# Design review: a minibinder against SecB

A loop proline, met by three side chains from one binder helix, was the landmark of this site on SecB, a protein-export chaperone from Azoarcus sp. All structures and outcomes described here came from computation, and none was measured experimentally.

Target sequence: MTENAQPMFSIEKIYIKDLSLEVPNAPKIFLERDTPQISVQLRTEGNTVDEGLYEVTLTVTVSATLGEDRSVFLVEVAQAGVFQIRNVPPAELEPVMMIGCPNILFPYAREAVSAAVSRAGFQPIVLAPVNFEALYQQQQAAKEGGDVAIQ

Starting binder, 64 residues: QASFSMDYNYNVKVYYPDADDEEDEDETEAARASRVTKAEFLELQREADEGFARVFNRPFFGIQ

Modelled complex:
């Protein structure tokens, strides 16, 4: 009789690898009364640390600008976690790492961004929720189908 | 050792907790496009929760 190992998912550690805040046009930028436009970029990276042990890093870059080129602030957070993922079918590993792990990390990155922006002297902002499943599926469709996207 | 990366082509928006949800007529279109109302924030949260649940609603994890 063949023994079946139980699937395992465990959060081993959550930490910030990099945190930067720039307010390049202080103090005169605080005289501005217009609401900046906010640009947020996300990147997810995964690395094998050891067998069954992975580091996933969600990097969030937040740029606030007035007009075309006047920076209000720039914040970058590299929010990481170490995850144990064992005894899952090979087809399930990528969804867990590319959807599950970023979803777990995102609230931590959201808090770090809010804190940095407030410490920079600007009104609080809160990153809106992200559907990482939808993003993952769009990327998978682009790889398989080319230019005909399913939305 | 395997590695991967994925850049997301997705405009993440922001919520201003200390501001009214009403549209500011002096706000530029670019600034308005980058923010969400509280109602929009909550709807996005519901969608994200559903997507997350589907990852762990698989027989191998035992999530219902």
């Amino acid at each position: 009789m063949t023994e079946n190992a139980q699937p395992m998912f465990s959060i081993e550690k959550i930490y910030i690898k990099d945190l930067s805040l720039e307010v390049p046009n202080a103090p005169k930028i605080f005289l501005e009364r217009d609401t900046p436009q906010i640009s947020v970029q996300l990147r997810t990276e995964g690395n094998t640390v050891d067998e069954g042990l992975y580091e996933v890093t969600l990097t969030v870059t937040v740029s606030a600008t007035l007009g075309e080129d006047r920076s209000v602030f720039l914040v970058e957070v590299a929010q990481a976690g170490v995850f144990q993922i064992r005894n899952v079918p090979p087809a399930e590993l990528e969804p867990v790492m590319m959807i599950g792990c970023p979803n777990i990390l995102f609230p931590y990155a959201r808090e770090a961004v809010s804190a940095a922006v407030s410490r920079a002297g600007f009104q609080p902002i809160v990153l809106a929720p992200v559907n990482f499943e939808a993003l993952y599926q769009q990327q998978q469709a682009a790889k398989e189908g080319g230019d005909v996207a399913i939305q | 050792q395997a590695s991967f990366s994925m850049d997301y082509n997705y405009n993440v928006k922001v919520y201003y907790p200390d501001a009214d949800d009403e549209e500011d007529e002096d706000e530029t279109e670019a600034a308005r496009a980058s923010r969400v109302t509280k109602a929009e924030f909550l709807e996005l949260q519901r969608e994200a929760d559903e997507g997350f649940a589907r990852v762990f609603n698989r027989p191998f994890f035992g999530i219902q």

That proline, target Pro129, lay against the binder's second helix. The binder's opening strand paired with target Leu42, Thr44 and Gly46, and its long loop made backbone hydrogen bonds to target Val126 and Ala128. Each design was built on and compared with the parent, meaning the best design up to that point.

## F41L

Binder Phe41, in the second helix, rested on target Val126, Ala128 and Pro129. With F41L included, the binder was predicted to underperform the parent. Leucine no longer reached Val126, suggesting that the ring was needed to span all three residues.

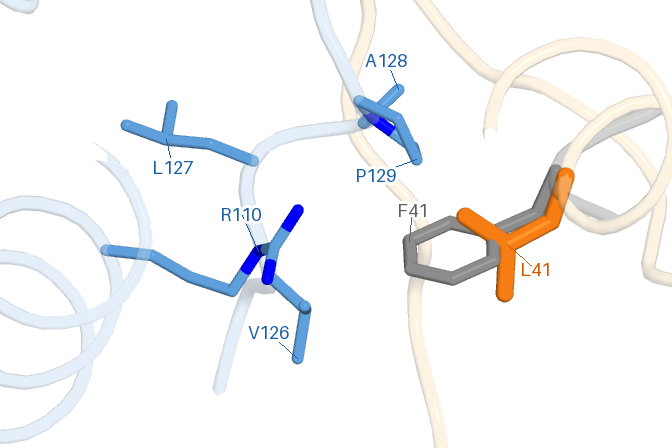
F41L, with the old side chain gray, the new one orange, and target residues including Val126, Ala128 and Pro129 blue. Throughout, dashed lines are the polar contacts of just the one model drawn; the text goes by what most predictions agree on, which may be fewer bonds.

## F41E/E47Y

This design replaced the same phenylalanine along with binder Glu47, which grazed target Asn131. Checked in silico, it looked like a downgrade. Tyr47 gained packing and a backbone hydrogen bond with Asn131, but Glu41 held only target Pro129. A carboxylate probably suited that nonpolar patch poorly, though neither mutation was tested alone.

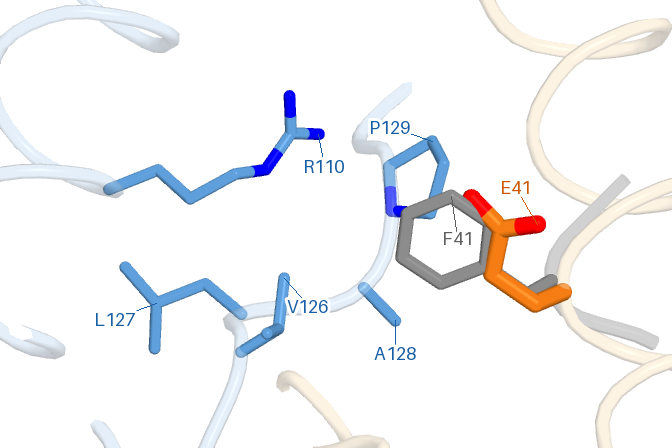
F41E beside target Arg110 and Val126 through Pro129.

## A2S

Binder Ala2, just before the strand, shared a backbone hydrogen bond with target Thr48. On evaluation, A2S was predicted to bind as strongly as the parent. Serine kept the bond, which did not involve the side chain.

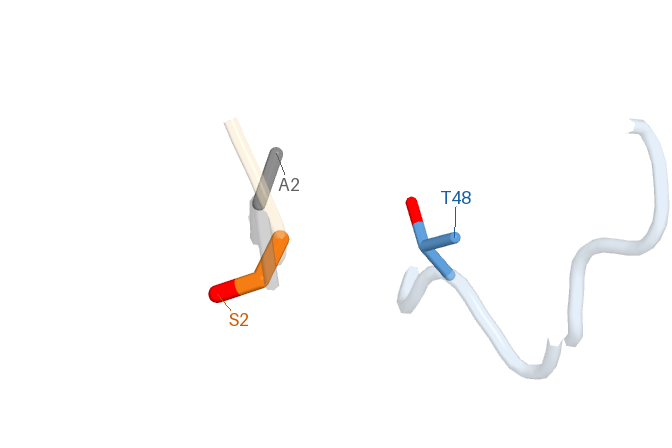
A2S beside target Thr48.

## L44F/A48F

In the binder's second helix, Leu44 lay on target Pro129, while Ala48 brushed target Asn103 and Pro129 through Asn131. Modelled binding after L44F/A48F was far worse than the parent's. Both rings met Pro129 and Phe48 reached Asn103, but binder Phe52, Arg54 and Val55 lost contacts. The added bulk may have levered the helix away.

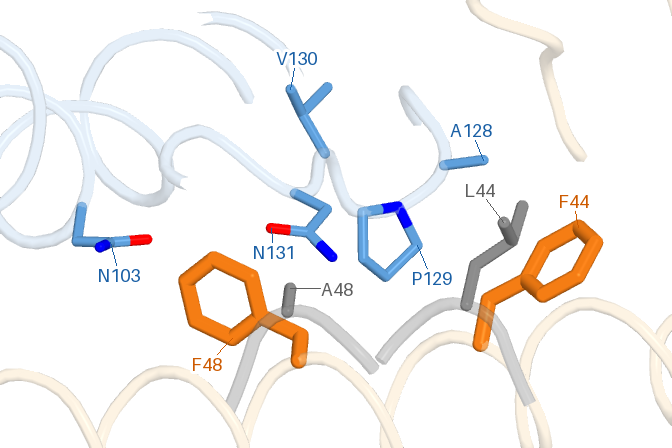
L44F/A48F near target Asn103 and Ala128 through Asn131.

## E47Q/F60K

Binder Glu47 skimmed target Asn131, and Phe60, late in the same helix, touched target Pro7 and Pro89. The E47Q/F60K variant was expected to bind just as tightly as the parent. Gln47 stayed marginal and Lys60 only grazed target Gln6 and Pro7, so the ring's packing seemed dispensable in this parent.

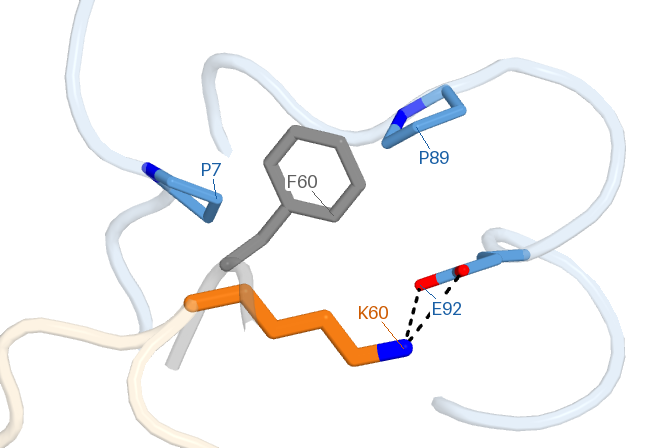
F60K near target Pro7, Pro89 and Glu92.

## D7N

Asp7, in the binder's strand, leaned against target Arg43. Predicted affinity after D7N stood level with the parent's. Asparagine preserved the contact, implying that the negative charge had added little.

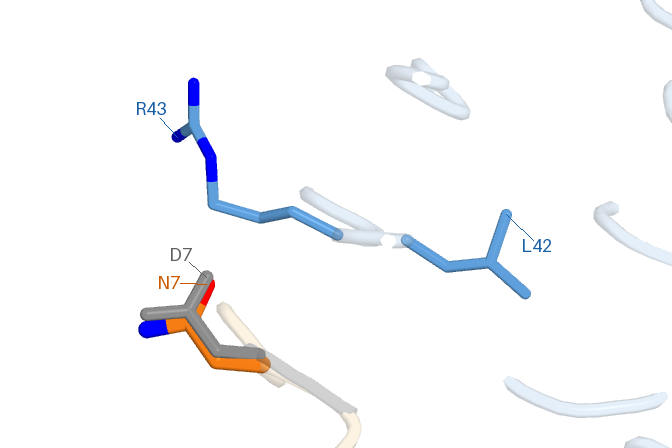
D7N beside target Leu42 and Arg43.

## S5G/A48L

Binder Ser5 touched target Glu45 from the strand, and Ala48 sat close to the target's Pro129 loop. As long as it carried S5G/A48L, the binder was predicted to fall short of the parent. Gly5 kept only glancing contacts. Leu48 met Pro129, while binder Phe52 lost target Gly100 and Ile104, and binder Val55 lost target Val96. A floppier strand, a crowded helix or both could have been responsible.

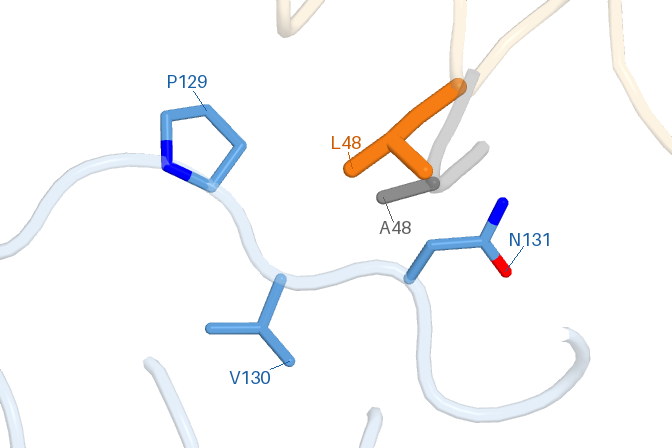
A48L facing target Pro129, Val130 and Asn131.

## Y15F

Tyr15, in the binder's long loop, held target Val126 through packing and a backbone hydrogen bond. In silico, Y15F looked like a wash. Both interactions survived, so the hydroxyl appeared unnecessary.

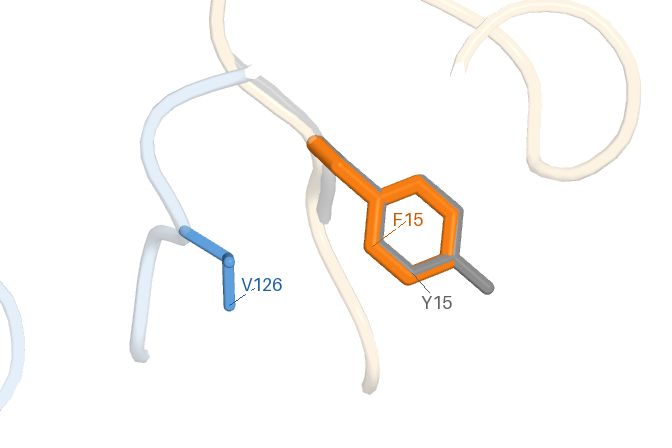
Y15F against target Val126.

## E47R

Binder Glu47 sat at the interface rim, scarcely reaching target Asn131. When evaluated, E47R bound as strongly as the parent in the model. Arginine remained equally peripheral, which probably explained why reversing the charge was tolerated.

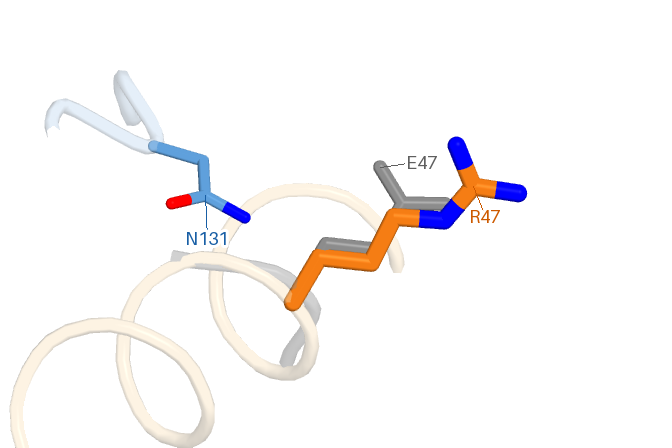
E47R near target Asn131.

## S34N/V55I

Binder Ser34, in the first helix, touched target Ile38 and hydrogen-bonded to its backbone; Val55, in the second, contacted target Val96 and Ile99. Computed binding after S34N/V55I was on par with the parent's. Ile55 added target Pro95, but Asn34 kept only the hydrogen bond and binder Val14 lost target Ile125. Gains and losses may have cancelled.

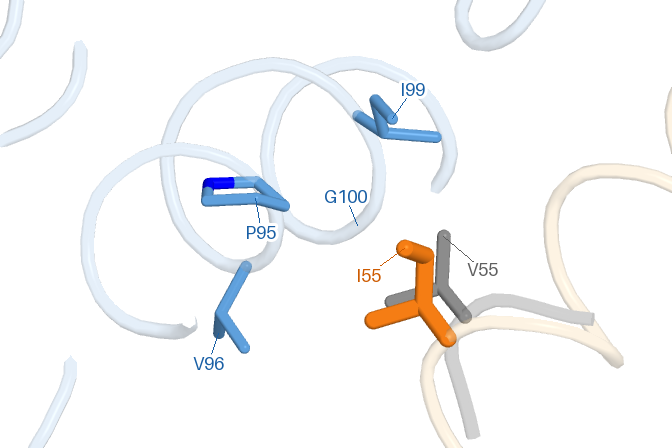
V55I against target Pro95, Val96, Ile99 and Gly100.

## Y15G/F41I

The rings of binder Tyr15 and Phe41 both covered target Val126. Compared with the parent, Y15G/F41I was expected to bind more weakly. Gly15 retained just its backbone bond, and Ile41 touched only target Pro129. Uncovering Val126 was a likely cost, although the two mutations' shares could not be separated.

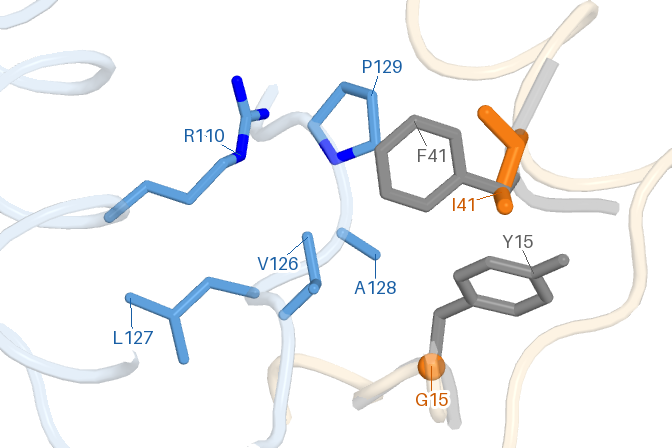
Y15G/F41I around target Arg110 and Val126 through Pro129.

## N11Q/D26G

Neither Asn11 nor Asp26, both binder loop residues, had a lasting target contact. Predicted affinity after N11Q/D26G stood above that of the parent, until then still the starting binder, and this design became the new parent. Gln11 hydrogen-bonded to the backbone of target Ile38 and lay against Ser39, while Gly26 brushed target Asp34. Glutamine's longer reach or glycine's flexibility may have helped; neither was isolated.

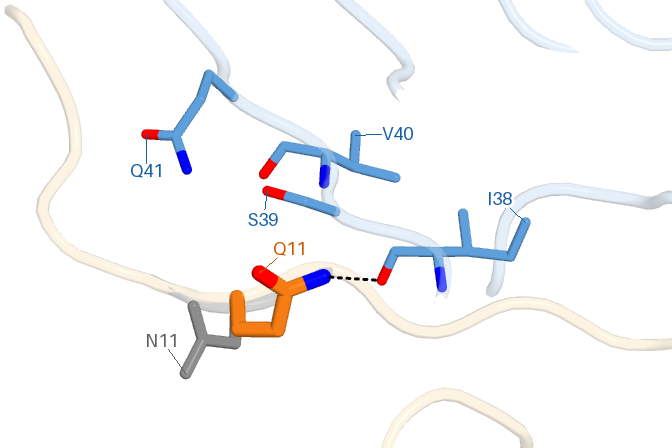
N11Q alongside target Ile38 through Gln41.

## F4Y/Y15W

Binder Phe4 paired its backbone with target Gly46 and set its ring among target Leu93, Glu94, Met97 and Met98; binder Tyr15 covered target Val126. With F4Y/Y15W included, the binder was predicted to outbind the parent, and both mutations were carried forward. Trp15 matched the old contacts, and Tyr4 kept all but Leu93. Nearby, binder Ala2, Ser3 and Met6 gained contacts with target Tyr54, Asn47 and Leu135, respectively, hinting at a better-seated strand.

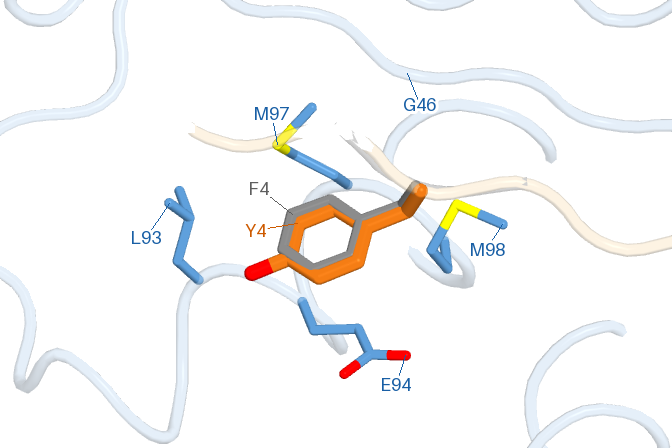
F4Y among target Gly46, Leu93, Glu94, Met97 and Met98.

## P59V

Binder Pro59, in the second helix, had no stable hold on the target. Checked computationally, P59V looked like an upgrade and joined the parent. Valine packed against target Val88, Glu92 and Val96, and binder Phe60 exchanged target Pro89 for Met8, Phe9 and Val96. Valine probably filled a largely nonpolar surface, and removing proline may also have eased the helix.

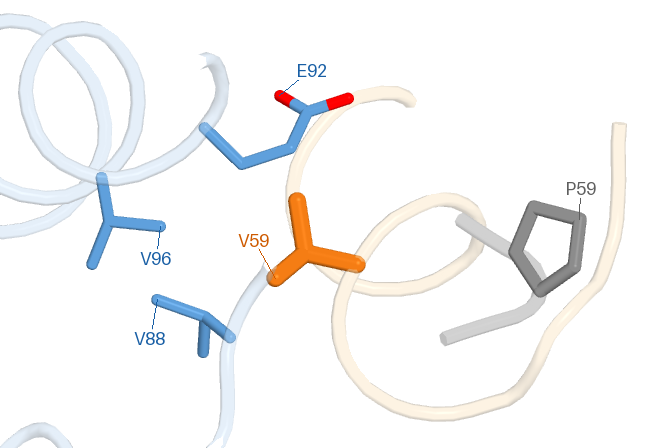
P59V by target Val88, Glu92 and Val96, with the old binder laid onto the new pose.

## Y4R/A48T

Binder Tyr4 lay on target Glu94, Met97 and Met98, while Ala48 skirted the target's Pro129 loop. On evaluation, Y4R/A48T was predicted to bind more weakly than the parent. Thr48 gained packing and a hydrogen bond with target Val130. Arg4 kept its backbone pairing but packed only against Met98, so losing the ring was a plausible cause, though threonine's extra bulk could have contributed.

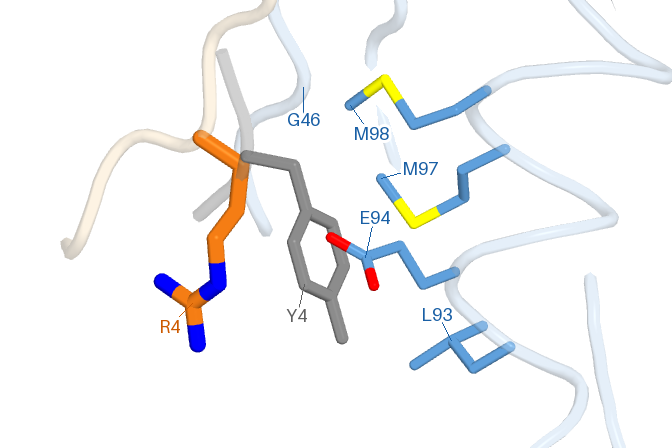
Y4R near target Glu94, Met97 and Met98.

## Y4F/G51S

Binder Tyr4 occupied that same patch, and Gly51, in the second helix, grazed target Asn131 and Glu133. Modelled binding after Y4F/G51S was worse than the parent's. Phe4 kept tyrosine's contacts and Ser51 hydrogen-bonded to Asn131 and Glu133, so the local contacts did not explain the drop. Farther off, binder Tyr8 and Tyr10 lost some packing.

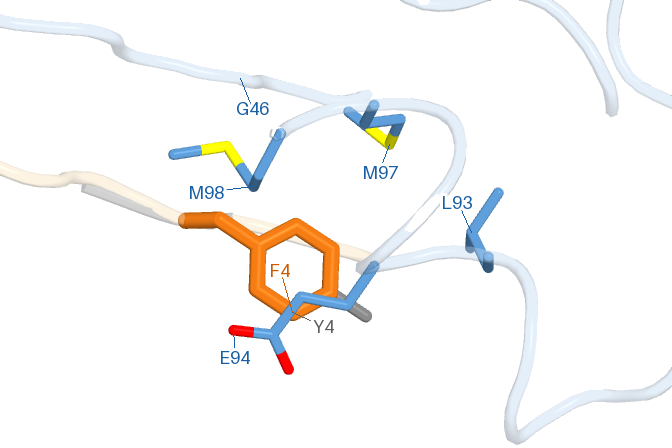
Y4F near target Glu94, Met97 and Met98.

## W15Y

Binder Trp15 engaged target Val126 through ring and backbone. The W15Y reversion was expected to bind just as tightly as the parent, which kept tryptophan. Tyrosine made the same contacts, and this equivalence pointed to F4Y as the likelier source of the gain from F4Y/Y15W.

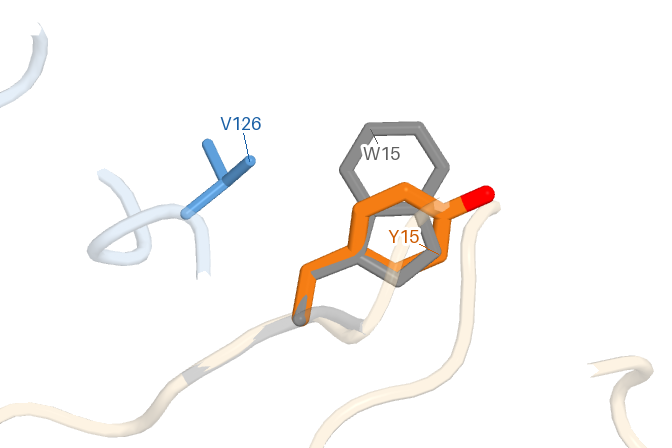
W15Y against target Val126.

## E27M

Binder Glu27, in the long loop, only brushed target Thr35. Computed affinity after E27M stood level with the parent's. Methionine settled onto Thr35, but binder Ser34 lost its hydrogen bond to target Ile38, possibly offsetting the gain.

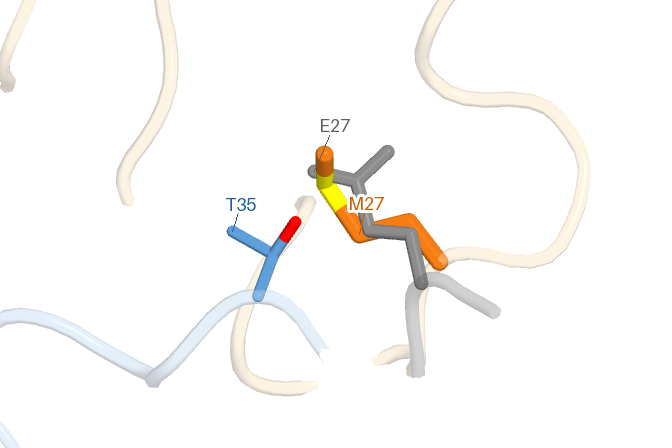
E27M beside target Thr35.

## A19L

Binder Ala19, also in the loop, made no persistent target contact. With A19L included, the binder was predicted to track the parent closely. Leucine just reached target Gln123, apparently burying too little surface to matter.

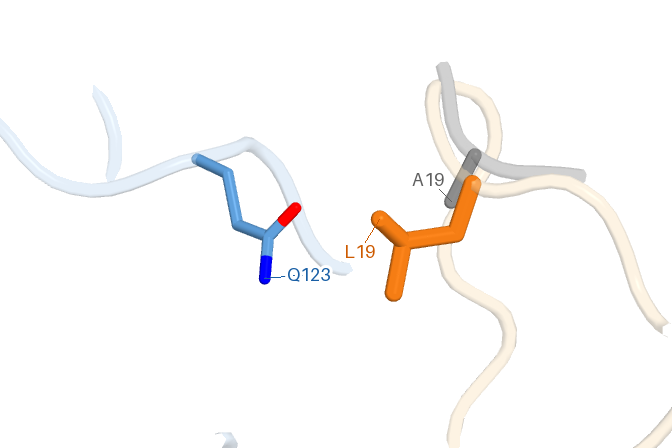
A19L near target Gln123.

## The resulting binder and what the predictions favored

The best design carried F4Y/N11Q/Y15W/D26G/P59V. It was predicted to bind far better than the starting binder, with a confidently modelled interface.

Final sequence: QASYSMDYNYQVKVWYPDADDEEDEGETEAARASRVTKAEFLELQREADEGFARVFNRVFFGIQ

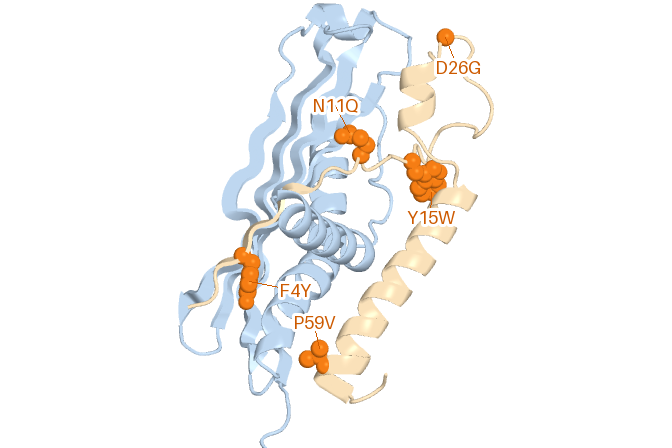
The final complex, with the target pale blue, the binder pale orange and side chains that differ from the start as orange spheres.

The predictions favored a binder strand paired with target Leu42 through Gly46, with an aromatic residue, probably best tyrosine, at position 4 over target Met97 and Met98. Along the target's Val126 to Pro129 loop, they favored phenylalanine at binder position 41 and accepted phenylalanine, tyrosine or tryptophan at 15. Valine was preferred to proline at 59, facing target Val88 and Val96. Binder Gln11 and Gly26 helped as a pair, although neither held a steady contact in the final model. Binder Met6, Tyr8, Val12, Phe52 and Phe56 supplied nonpolar packing, and Arg54 and Arg58 formed salt bridges with target Glu133 and Glu92, but none of these was varied.

Single mutations at binder positions 2, 7, 19, 27 and 47 made little predicted difference. The models argued against smaller or charged side chains at 41 and, less directly, against arginine at 4 or anything larger than alanine at 48. Every design that enlarged position 48 fared worse, though each also carried a second mutation.